# A nanobody against a bacterial pyridoxamine 5'-phosphate oxidase N-terminal domain-containing protein

This site posed a problem of mixed chemistry: a binder had to cover greasy side chains without stranding the charged groups beside them. The target was a bacterial pyridoxamine 5'-phosphate oxidase N-terminal domain-containing protein. One part of the site set a loop isoleucine among polar residues, near an aspartate and an arginine. The other offered a patch of methionines and leucines bordered by a second aspartate. Every structure and binding effect described here was predicted by computation, not measured.

Target sequence: MKPIDTEKVKKQYVEFMEERKTLIISTIDDQGTPFISYAPFVKKDEKLYIYISQISDHYRYVENNERINVMLIADETATPNTFARERARWVCSSTNLGNEGNEDVFELFNVKFGEKMMTMLRGLDFSLFELTPFEGRYVIGFGQAFDVNLSGDRFEHVVIDKKSK

Starting nanobody: QVQLVESGGGLVQAGGSLRLSCAASGSTSSIDVMGWYRQAPGKQRDFLAVIKSSGRTAYADSVKGRFTISRDNAKNTAYLQMNSLKVEDTAVYYCAAIIFGPEFKVYWGQGTQVTVSS

Folding the sequences together gives this model.
């Protein structure tokens, strides 16, 4: 059994999080059917933020579902073994913050996605949603799972010992 | 590639009604969403209503129940029916056409003035 270099894997996690631009969103539609979508996002103070259009289908589901799941996943081109794709997921609640205020969050969107694009979107039917994660799990390789927060300050190896020996 | 022309603005008494039209020309088969917005002097442009080609709509809370957006896909025209107008509805009203694709594109009309007198 090989000891885990937790500080090395934590550094990998922090870099993984910084390199992601979109998250995948899992919700339930009005008929109880699972719904999947995605959105560009930013991270601040242990929260995730998405900026989505009111006319889009997932807007209503993100607003009304008591809990949603979100996932960040590495590109396929960055994945040497398809069965061991680097990813992180969180169970979240959501809060609709509207389209006014929160200029500190919008500056993060400006830096990450461009001020010209964000200025155009802020003139449309978009609202900012704050996602509050409850449970986070980061997985690399086979059987290397970690319970995490967004910053990586909480980073705990989960030992799953059925098939990984 | 899309041109928008608003019409139907003007002067109306408070409590009255007005219907705005926005005719689209050019590459209109690619328009996913049409919408209405307004801008009062010294203020940011406000979202009012949007409509998909499917007919699905969304409204800003400030105009729900008073304003109705509709769309005639055959004529590439969006309409805004405005009822129970208030002095605070005075603004320039803009039409927008939104195209989803590899690049997100928004086309704006020139605007039409609506003035609500007390």
């Amino acid at each position: 059994m090989k000891p885990i270099d937790t500080e090395k894997v934590k550094k990998q996690y922090v870099e993984f999080m910084e390199e992601r631009k979109t998250l995948i969103i899992s919700t339930i539609d009005d008929q109880g059917t699972p719904f999947i979508s995605y959105a560009p996002f930013v991270k601040k103070d242990e929260k995730l933020y998405i900026y989505i259009s009111q006319i889009s289908d997932h807007y209503r589901y993100v607003e009304n579902n008591e809990r949603i799941n979100v996932m960040l996943i590495a590109d396929e081109t960055a994945t040497p073994n398809t069965f061991a794709r680097e990813r992180a997921r969180w169970v979240c609640s959501s809060t609709n913050l509207g389209n006014e205020g929160n200029e500190d969050v919008f500056e993060l969107f400006n830096v990450k996605f461009g001020e010209k694009m964000m200025t155009m979107l802020r003139g449309l039917d978009f609202s900012l949603f704050e996602l509050t994660p409850f449970e986070g799990r980061y997985v690399i390789g086979f059987g290397q799972a970690f319970d995490v927060n967004l910053s990586g300050d909480r980073f705990e190896h989960v030992v799953i010992d059925k098939k990984s020996k | 590639q899309v041109q928008l022309v608003e019409s139907g603005g003007g002067l109306v008494q408070a409590g009255g009604s007005l219907r705005l039209s926005c005719a689209a020309s050019g590459s209109t088969s690619s328009i996913d969403v049409m919408g209405w917005y307004r801008q009062a002097p010294g203020k940011q442009r406000d979202f009012l209503a949007v409509i998909k080609s499917s007919g699905r709509t969304a409204y800003a809370d400030s105009v729900k129940g008073r304003f109705t957006i509709s769309r005639d896909n055959a004529k590439n025209t969006a309409y805004l029916q405005m009822n129970s107008l208030k002095v605070e509805d005075t603004a320039v009203y803009y039409c927008a056409a939104i195209i989803f694709g590899p690049e997100f594109k928004v086309y704006w009309g020139q605007g039409t003035q609506v003035t609500v007198s007390s």

Residues are numbered sequentially along each chain, not by an antibody scheme. Substitutions always refer to the nanobody. Each candidate was built from, and compared with, the best design up to that point, called the working design.

## CDR2 and the loop around target I55

The first candidate carried K52->E, at a CDR2 lysine that rested against target I55. It was a far poorer predicted binder, with no reliable bound arrangement. Reversing the charge may have set up repulsion with nearby target D57, and the shorter side chain offered less hydrocarbon to cover the isoleucine.

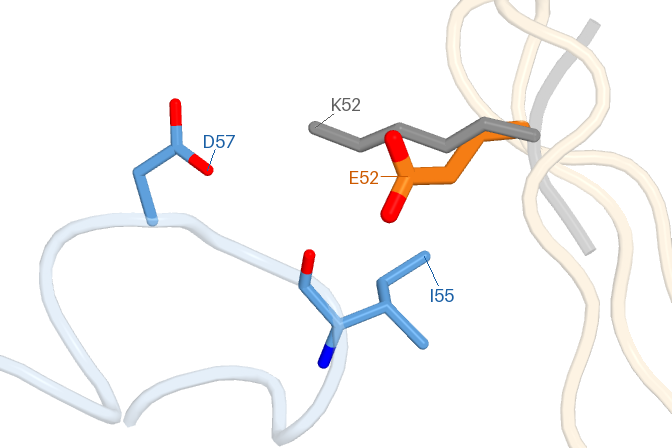
K52->E is shown near target I55 and D57, with the old side chain in gray, the new one in orange and target residues in blue. Only one of the repeated predictions is pictured each time, with dashes for its possible hydrogen bonds; the text goes by what most predictions agree on, which may be fewer bonds.

A58->I enlarged a CDR2 alanine that sat against target Q54 and I55. Predicted affinity decreased sharply, and the nanobody could not be placed with confidence. A branched side chain probably did not fit where a methyl group had allowed close approach to the loop.

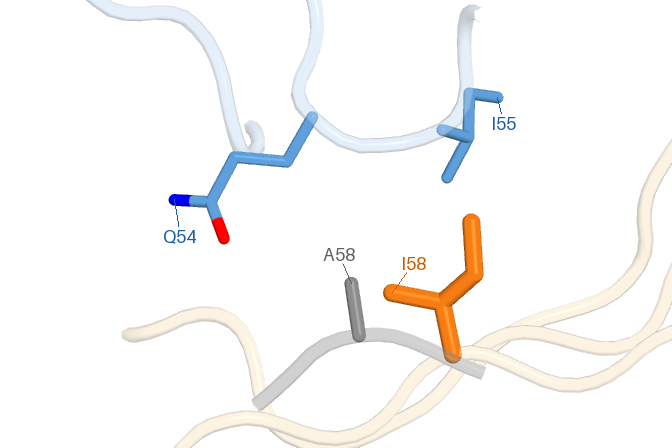
A58->I is shown beside target Q54 and I55.

Y59->G + I98->V trimmed two side chains. In CDR2, Y59 had hydrogen-bonded to target Q54 through its backbone, and in CDR3, I98 had lain against target L124. The candidate ranked better and became the working design. G59 kept the hydrogen bond, which needs no side chain, while V98 only grazed target L124. These contacts did not explain the gain.

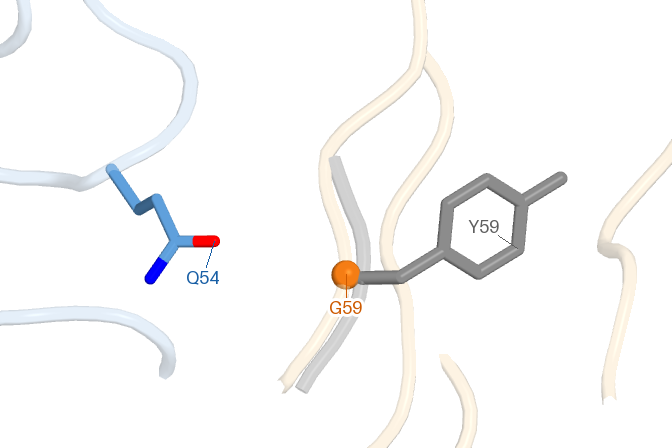
Y59->G is shown with target Q54.

G59->Y restored the tyrosine at the position bonded to target Q54, leaving V98 in place. This was predicted to destabilize the complex, so glycine stayed. The backbone bond was present with either residue. The comparison isolated a benefit of glycine, perhaps because it can adopt backbone angles that are costly for other residues.

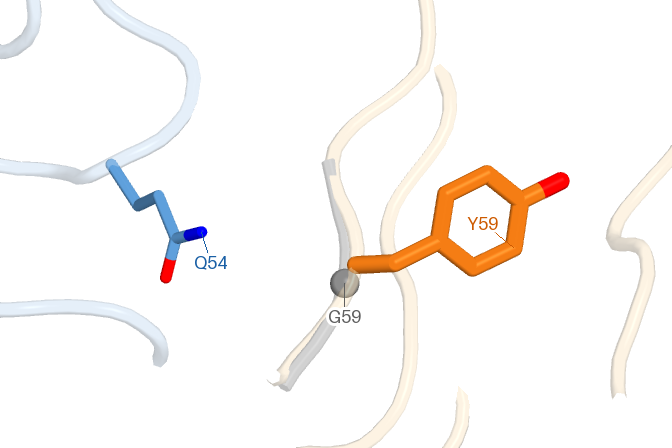
G59->Y is shown with target Q54.

A58->R put a long, positive side chain in place of the alanine touching target Q54 and I55. The candidate was expected to be a much weaker binder, and no dependable model of the complex emerged. Like isoleucine, arginine was probably hard to accommodate so near the loop.

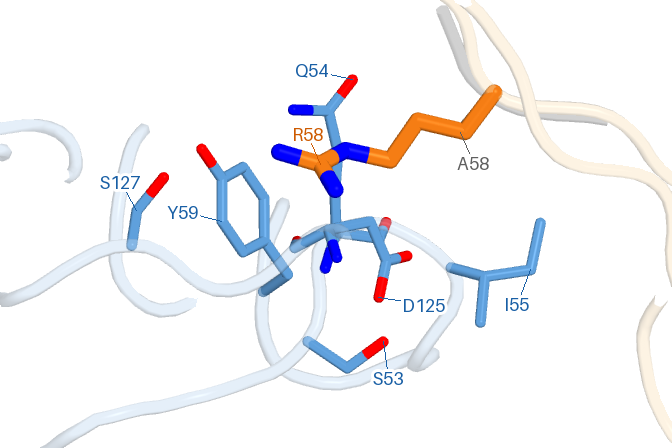
A58->R is laid onto the earlier design's pose, among target S53, Q54, I55, Y59 and D125.

T57->K added a positive charge at a CDR2 threonine that only brushed target I55. Predicted affinity was essentially unchanged, and the substitution was not kept. Lysine made the same glancing contact, suggesting that this side chain pointed mostly toward solvent.

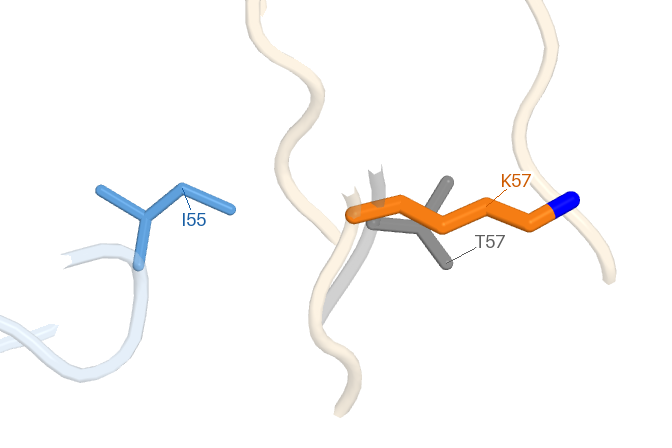
T57->K is shown next to target I55.

## CDR2 and CDR3 across both halves of the site

K52->Q + V106->L neutralized the lysine lying on target I55 and lengthened a CDR3 valine that contacted target M120 and L124. The pair ranked far worse and gave no trustworthy binding geometry. Loss of the lysine would fit the earlier glutamate result, but crowding by leucine could not be excluded.

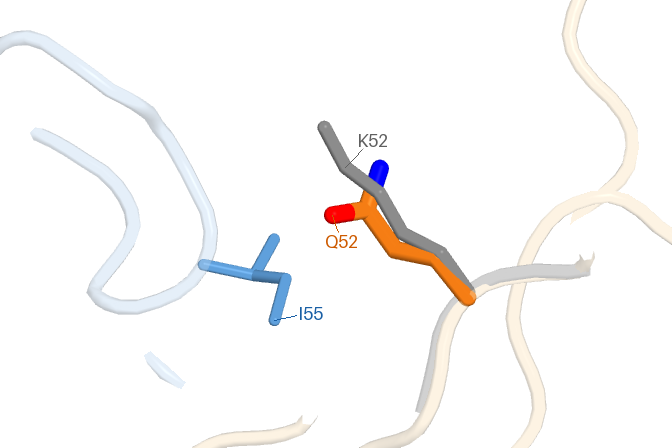
K52->Q is laid onto the earlier design's pose, beside target I55.

G59->L placed a hydrophobic side chain on the glycine whose backbone bonded to target Q54. It was predicted to destabilize the complex severely, leaving the nanobody's position uncertain. A backbone preference for glycine remained plausible. Size alone was not the explanation, since the larger tyrosine had done less harm.

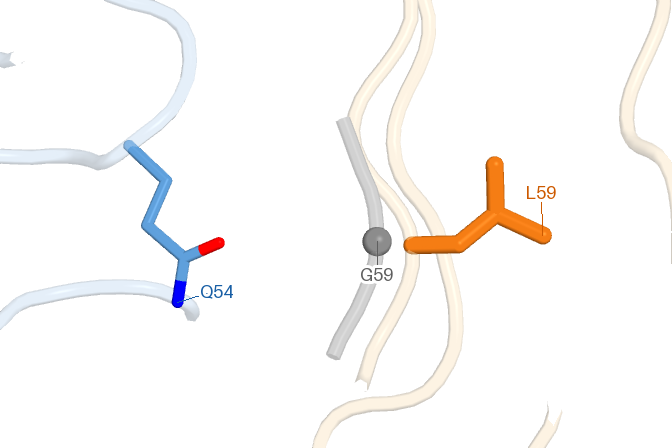
G59->L is shown with target Q54.

R56->L replaced a CDR2 arginine that lay against target I55, hydrogen-bonded to its backbone and formed a salt bridge with target D57, while sitting near the like charge of target R60. The result was a far poorer predicted binder with no well-defined complex. Leucine could supply neither polar interaction, which probably outweighed any relief from charge repulsion.

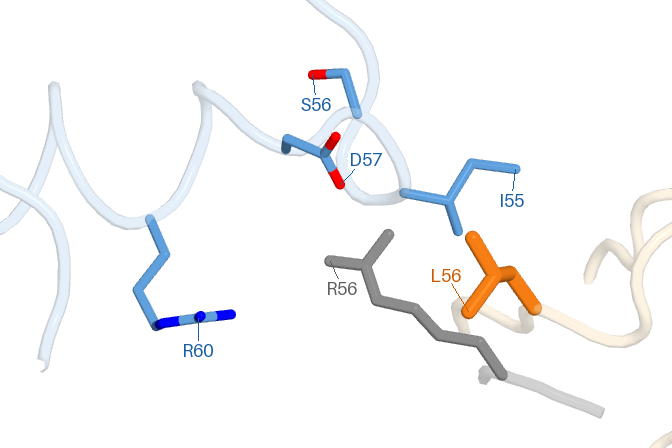
R56->L is shown with target I55, S56, D57 and R60.

T57->E brought a negative charge to the threonine at the fringe of target I55. The candidate ranked about the same, and threonine was retained. Glutamate also just skimmed the isoleucine. Tolerance of both charges suggested that position 57 had little part in recognition, despite lying between two sensitive residues.

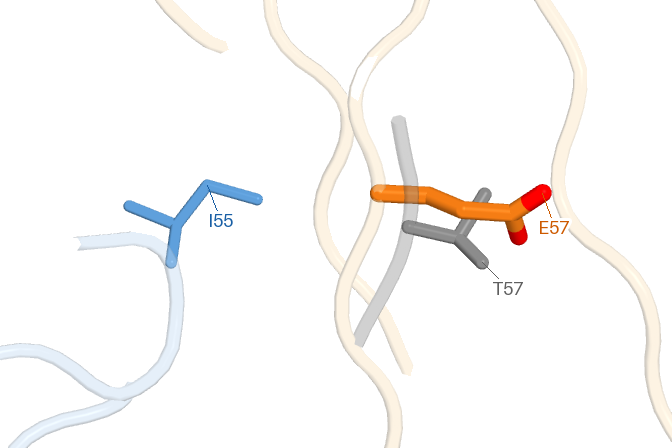
T57->E is shown next to target I55.

The next candidate combined K52->S + R56->F + G59->H + V106->L. K52 and R56 had flanked target I55, with R56 also pairing with target D57. G59 had bonded to target Q54, and V106 had met target M120 and L124. Predicted affinity decreased steeply, and no credible pose was found. Phenylalanine could not replace the salt bridge, but every altered position had featured in an earlier loss, so blame could not be assigned.

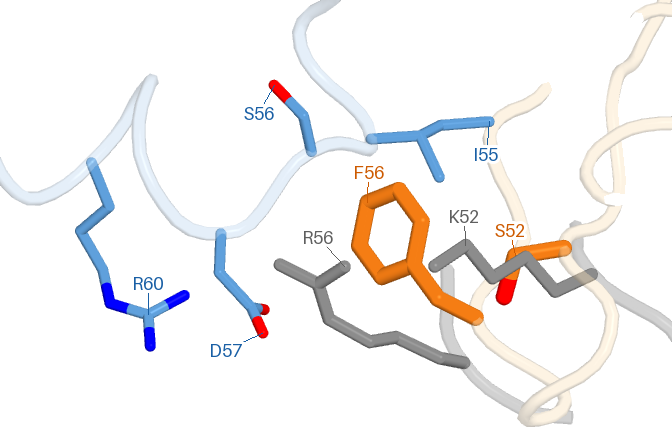
R56->F and K52->S are shown with target I55, S56, D57 and R60.

A58->R + V98->Y enlarged both the alanine against target Q54 and I55 and the valine that scarcely reached target L124. The candidate was expected to be a weaker binder and was set aside, though the drop was smaller than with A58->R alone. R58 lay along target Q54 and the target's own Y59 and formed a salt bridge with target E63. Y98 contacted target L124 and D125 and hydrogen-bonded to the aspartate. The tyrosine apparently offset part of the arginine's cost, yet these added interactions did not amount to a better design.

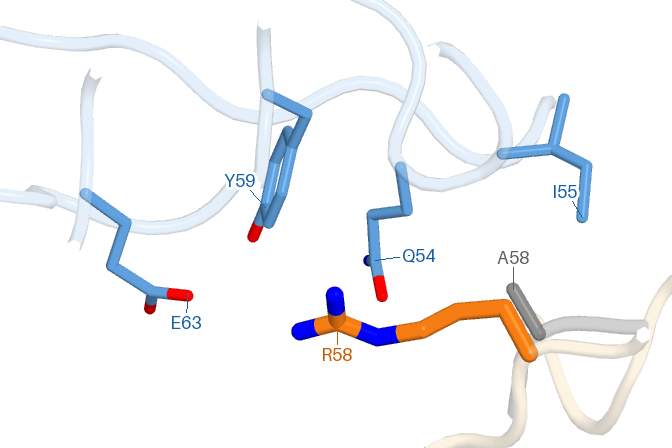
A58->R is shown with target Q54, I55, Y59 and E63.

K52->Y + R56->K + T57->V + A58->F rewrote much of the CDR2 face around target I55, including the residues that reached target Q54 and D57. It ranked far worse, and its placement on the target was unresolved. Aromatic rings at 52 and 58 may have crowded the loop, although the result gave no verdict on any single substitution.

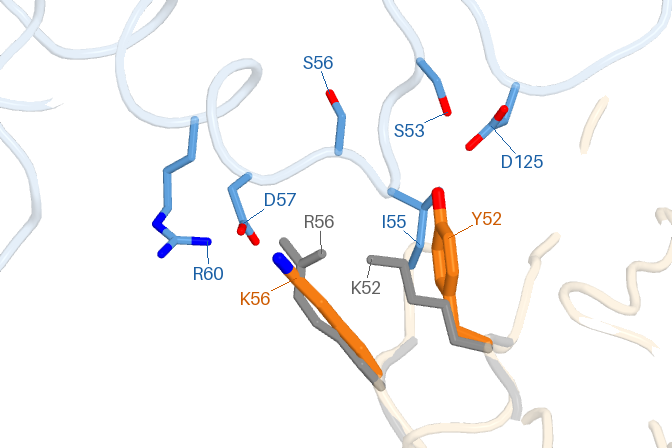
R56->K and K52->Y are laid onto the earlier design's pose, near target I55, D57, R60 and D125.

R56->A + A58->T + G59->S + F104->Y altered the CDR2 contacts with target Q54, I55 and D57, along with a CDR3 phenylalanine nestled against target M117, M120, L121 and L124. The set was predicted to destabilize the complex greatly, and no contacts could be read with confidence. Possible causes included the lost salt bridge, extra bulk at 58, the loss of glycine and a hydroxyl pushed into a nonpolar patch.

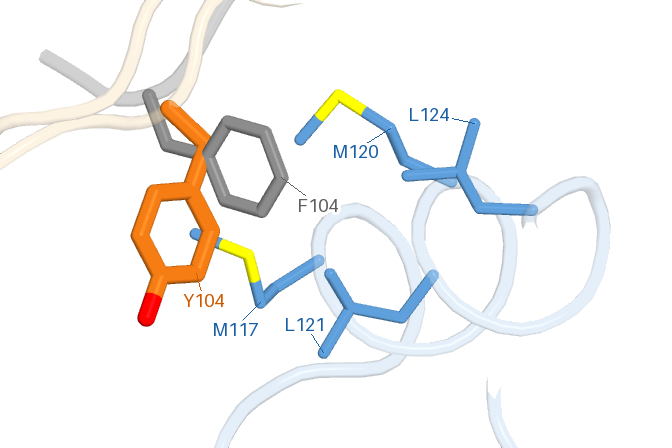
F104->Y is laid onto the earlier design's pose, against target M117, M120, L121 and L124.

## Between target I55 and D125

F100->Y added a hydroxyl to a CDR3 phenylalanine that had no consistent contact with the target. Predicted affinity increased, and Y100 joined G59 and V98 in the working design. The tyrosine lightly touched target S53 and I55. Its polar tip may have suited this partly polar rim, but no hydrogen bond was seen, and such light contact explained the gain only in part.

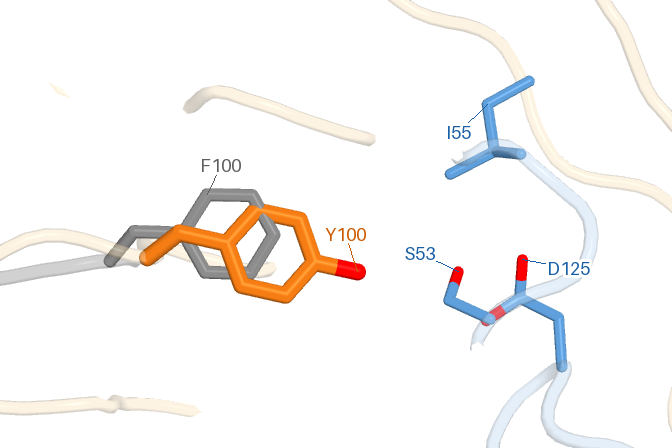
F100->Y is shown with target S53, I55 and D125.

V50->T exchanged a methyl for a hydroxyl on a CDR2 valine that pressed against target I55 and D125. This was a poorer predicted binder, so valine remained. Threonine made only faint contact with either residue. Because the two side chains are similar in shape, the loss probably reflected a need for nonpolar surface against the isoleucine.

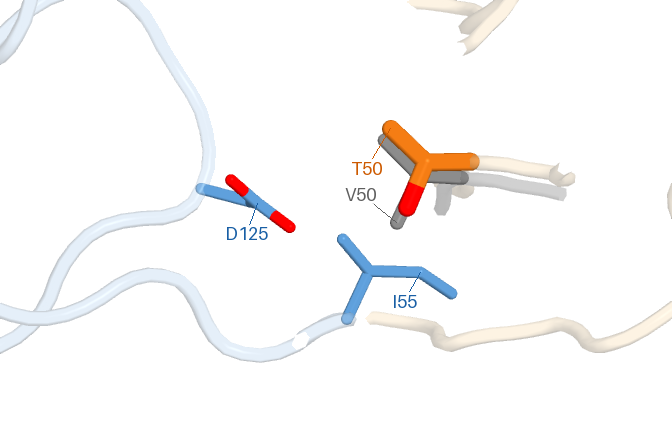
V50->T is shown with target I55 and D125.

## The charged edge and the methionine-leucine patch

R56->K + V98->I + E103->V + F104->L spanned CDR2 and CDR3. In the working design, R56 paired with target D57 near target R60, V98 grazed target L124, E103 had no lasting contact, and F104 covered target M120, L121 and L124. The candidate was expected to be a stronger binder, and all four substitutions entered the working design.

K56 kept the salt bridge, still near target R60. It also lay against target I55 and hydrogen-bonded to its backbone, as arginine had in earlier models. I98 regained firm contact with target L124, L104 settled against target M117, M120 and L121, and V103 made no steady contact. A closer fit on both halves of the site was a reasonable interpretation, but no substitution could be credited alone.

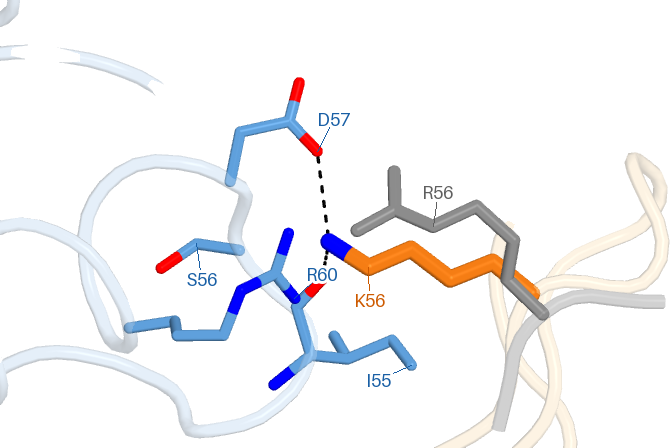
R56->K is shown with target I55, S56, D57 and R60.

K52->Y + A58->R + L104->M + V106->A also spanned both loops. K52 and A58 had touched target I55, with A58 also on target Q54, while L104 and V106 together covered target M117, M120, L121 and L124. Predicted affinity decreased greatly, and the candidate was dropped.

The nanobody was modelled in a different pose. Y52 hydrogen-bonded to the backbone and side chain of target D125, and R58 formed a salt bridge with that aspartate and bonded to the backbone of target G123. M104 met target L121, and A106 met target M117 and M120. The new polar bonds apparently could not repay moving these CDR2 residues off target I55.

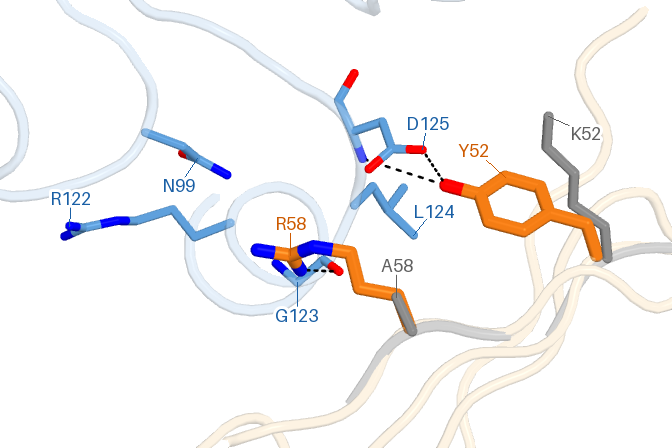
A58->R and K52->Y are shown near target G123, L124 and D125, with the old binder laid onto the new pose.

## The whole interface

The best design overall carried R56->K + Y59->G + F100->Y + E103->V + F104->L, with position 98 back at its original isoleucine. It was a far better predicted binder than the starting nanobody, although confidence in its modelled interface was only moderate.

Final sequence: QVQLVESGGGLVQAGGSLRLSCAASGSTSSIDVMGWYRQAPGKQRDFLAVIKSSGKTAGADSVKGRFTISRDNAKNTAYLQMNSLKVEDTAVYYCAAIIYGPVLKVYWGQGTQVTVSS

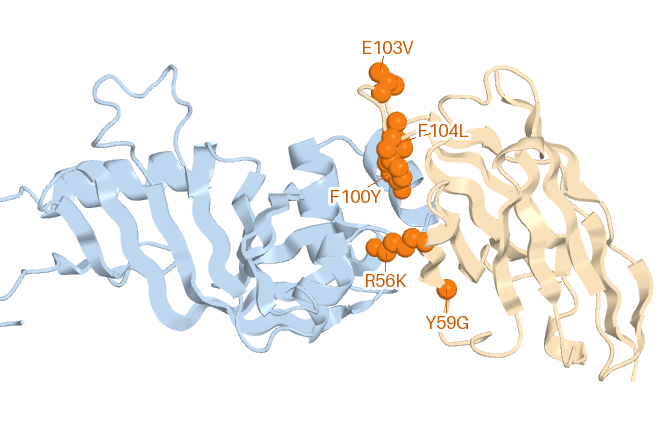
The final complex is shown with the target in pale blue, the nanobody in pale orange and the side chains that differ from the start as orange spheres.

Around target Q54 and I55, the predictions favored a close-fitting CDR2: a nonpolar valine at 50, a lysine at 52 and a small alanine at 58. Position 56 was best served by a positive hydrogen-bond donor, lysine or arginine, able to reach target D57 and the backbone of target I55. Glycine was preferred at 59 and tyrosine at 100, though neither was among the main contacts of the final model. Position 57 accepted either charge.

On target M117, M120, L121 and L124, the predictions favored hydrophobic cover from the nanobody's I98, L104 and V106. Framework Y37 added to the cover of target L124, and framework F47 lay against target D125.

The predictions disfavored bulk at 58, an acid at 52, a hydroxyl at 50 and loss of the positive charge at 56. Candidates that gained salt bridges or hydrogen bonds while giving up close contact with target I55 also ranked worse.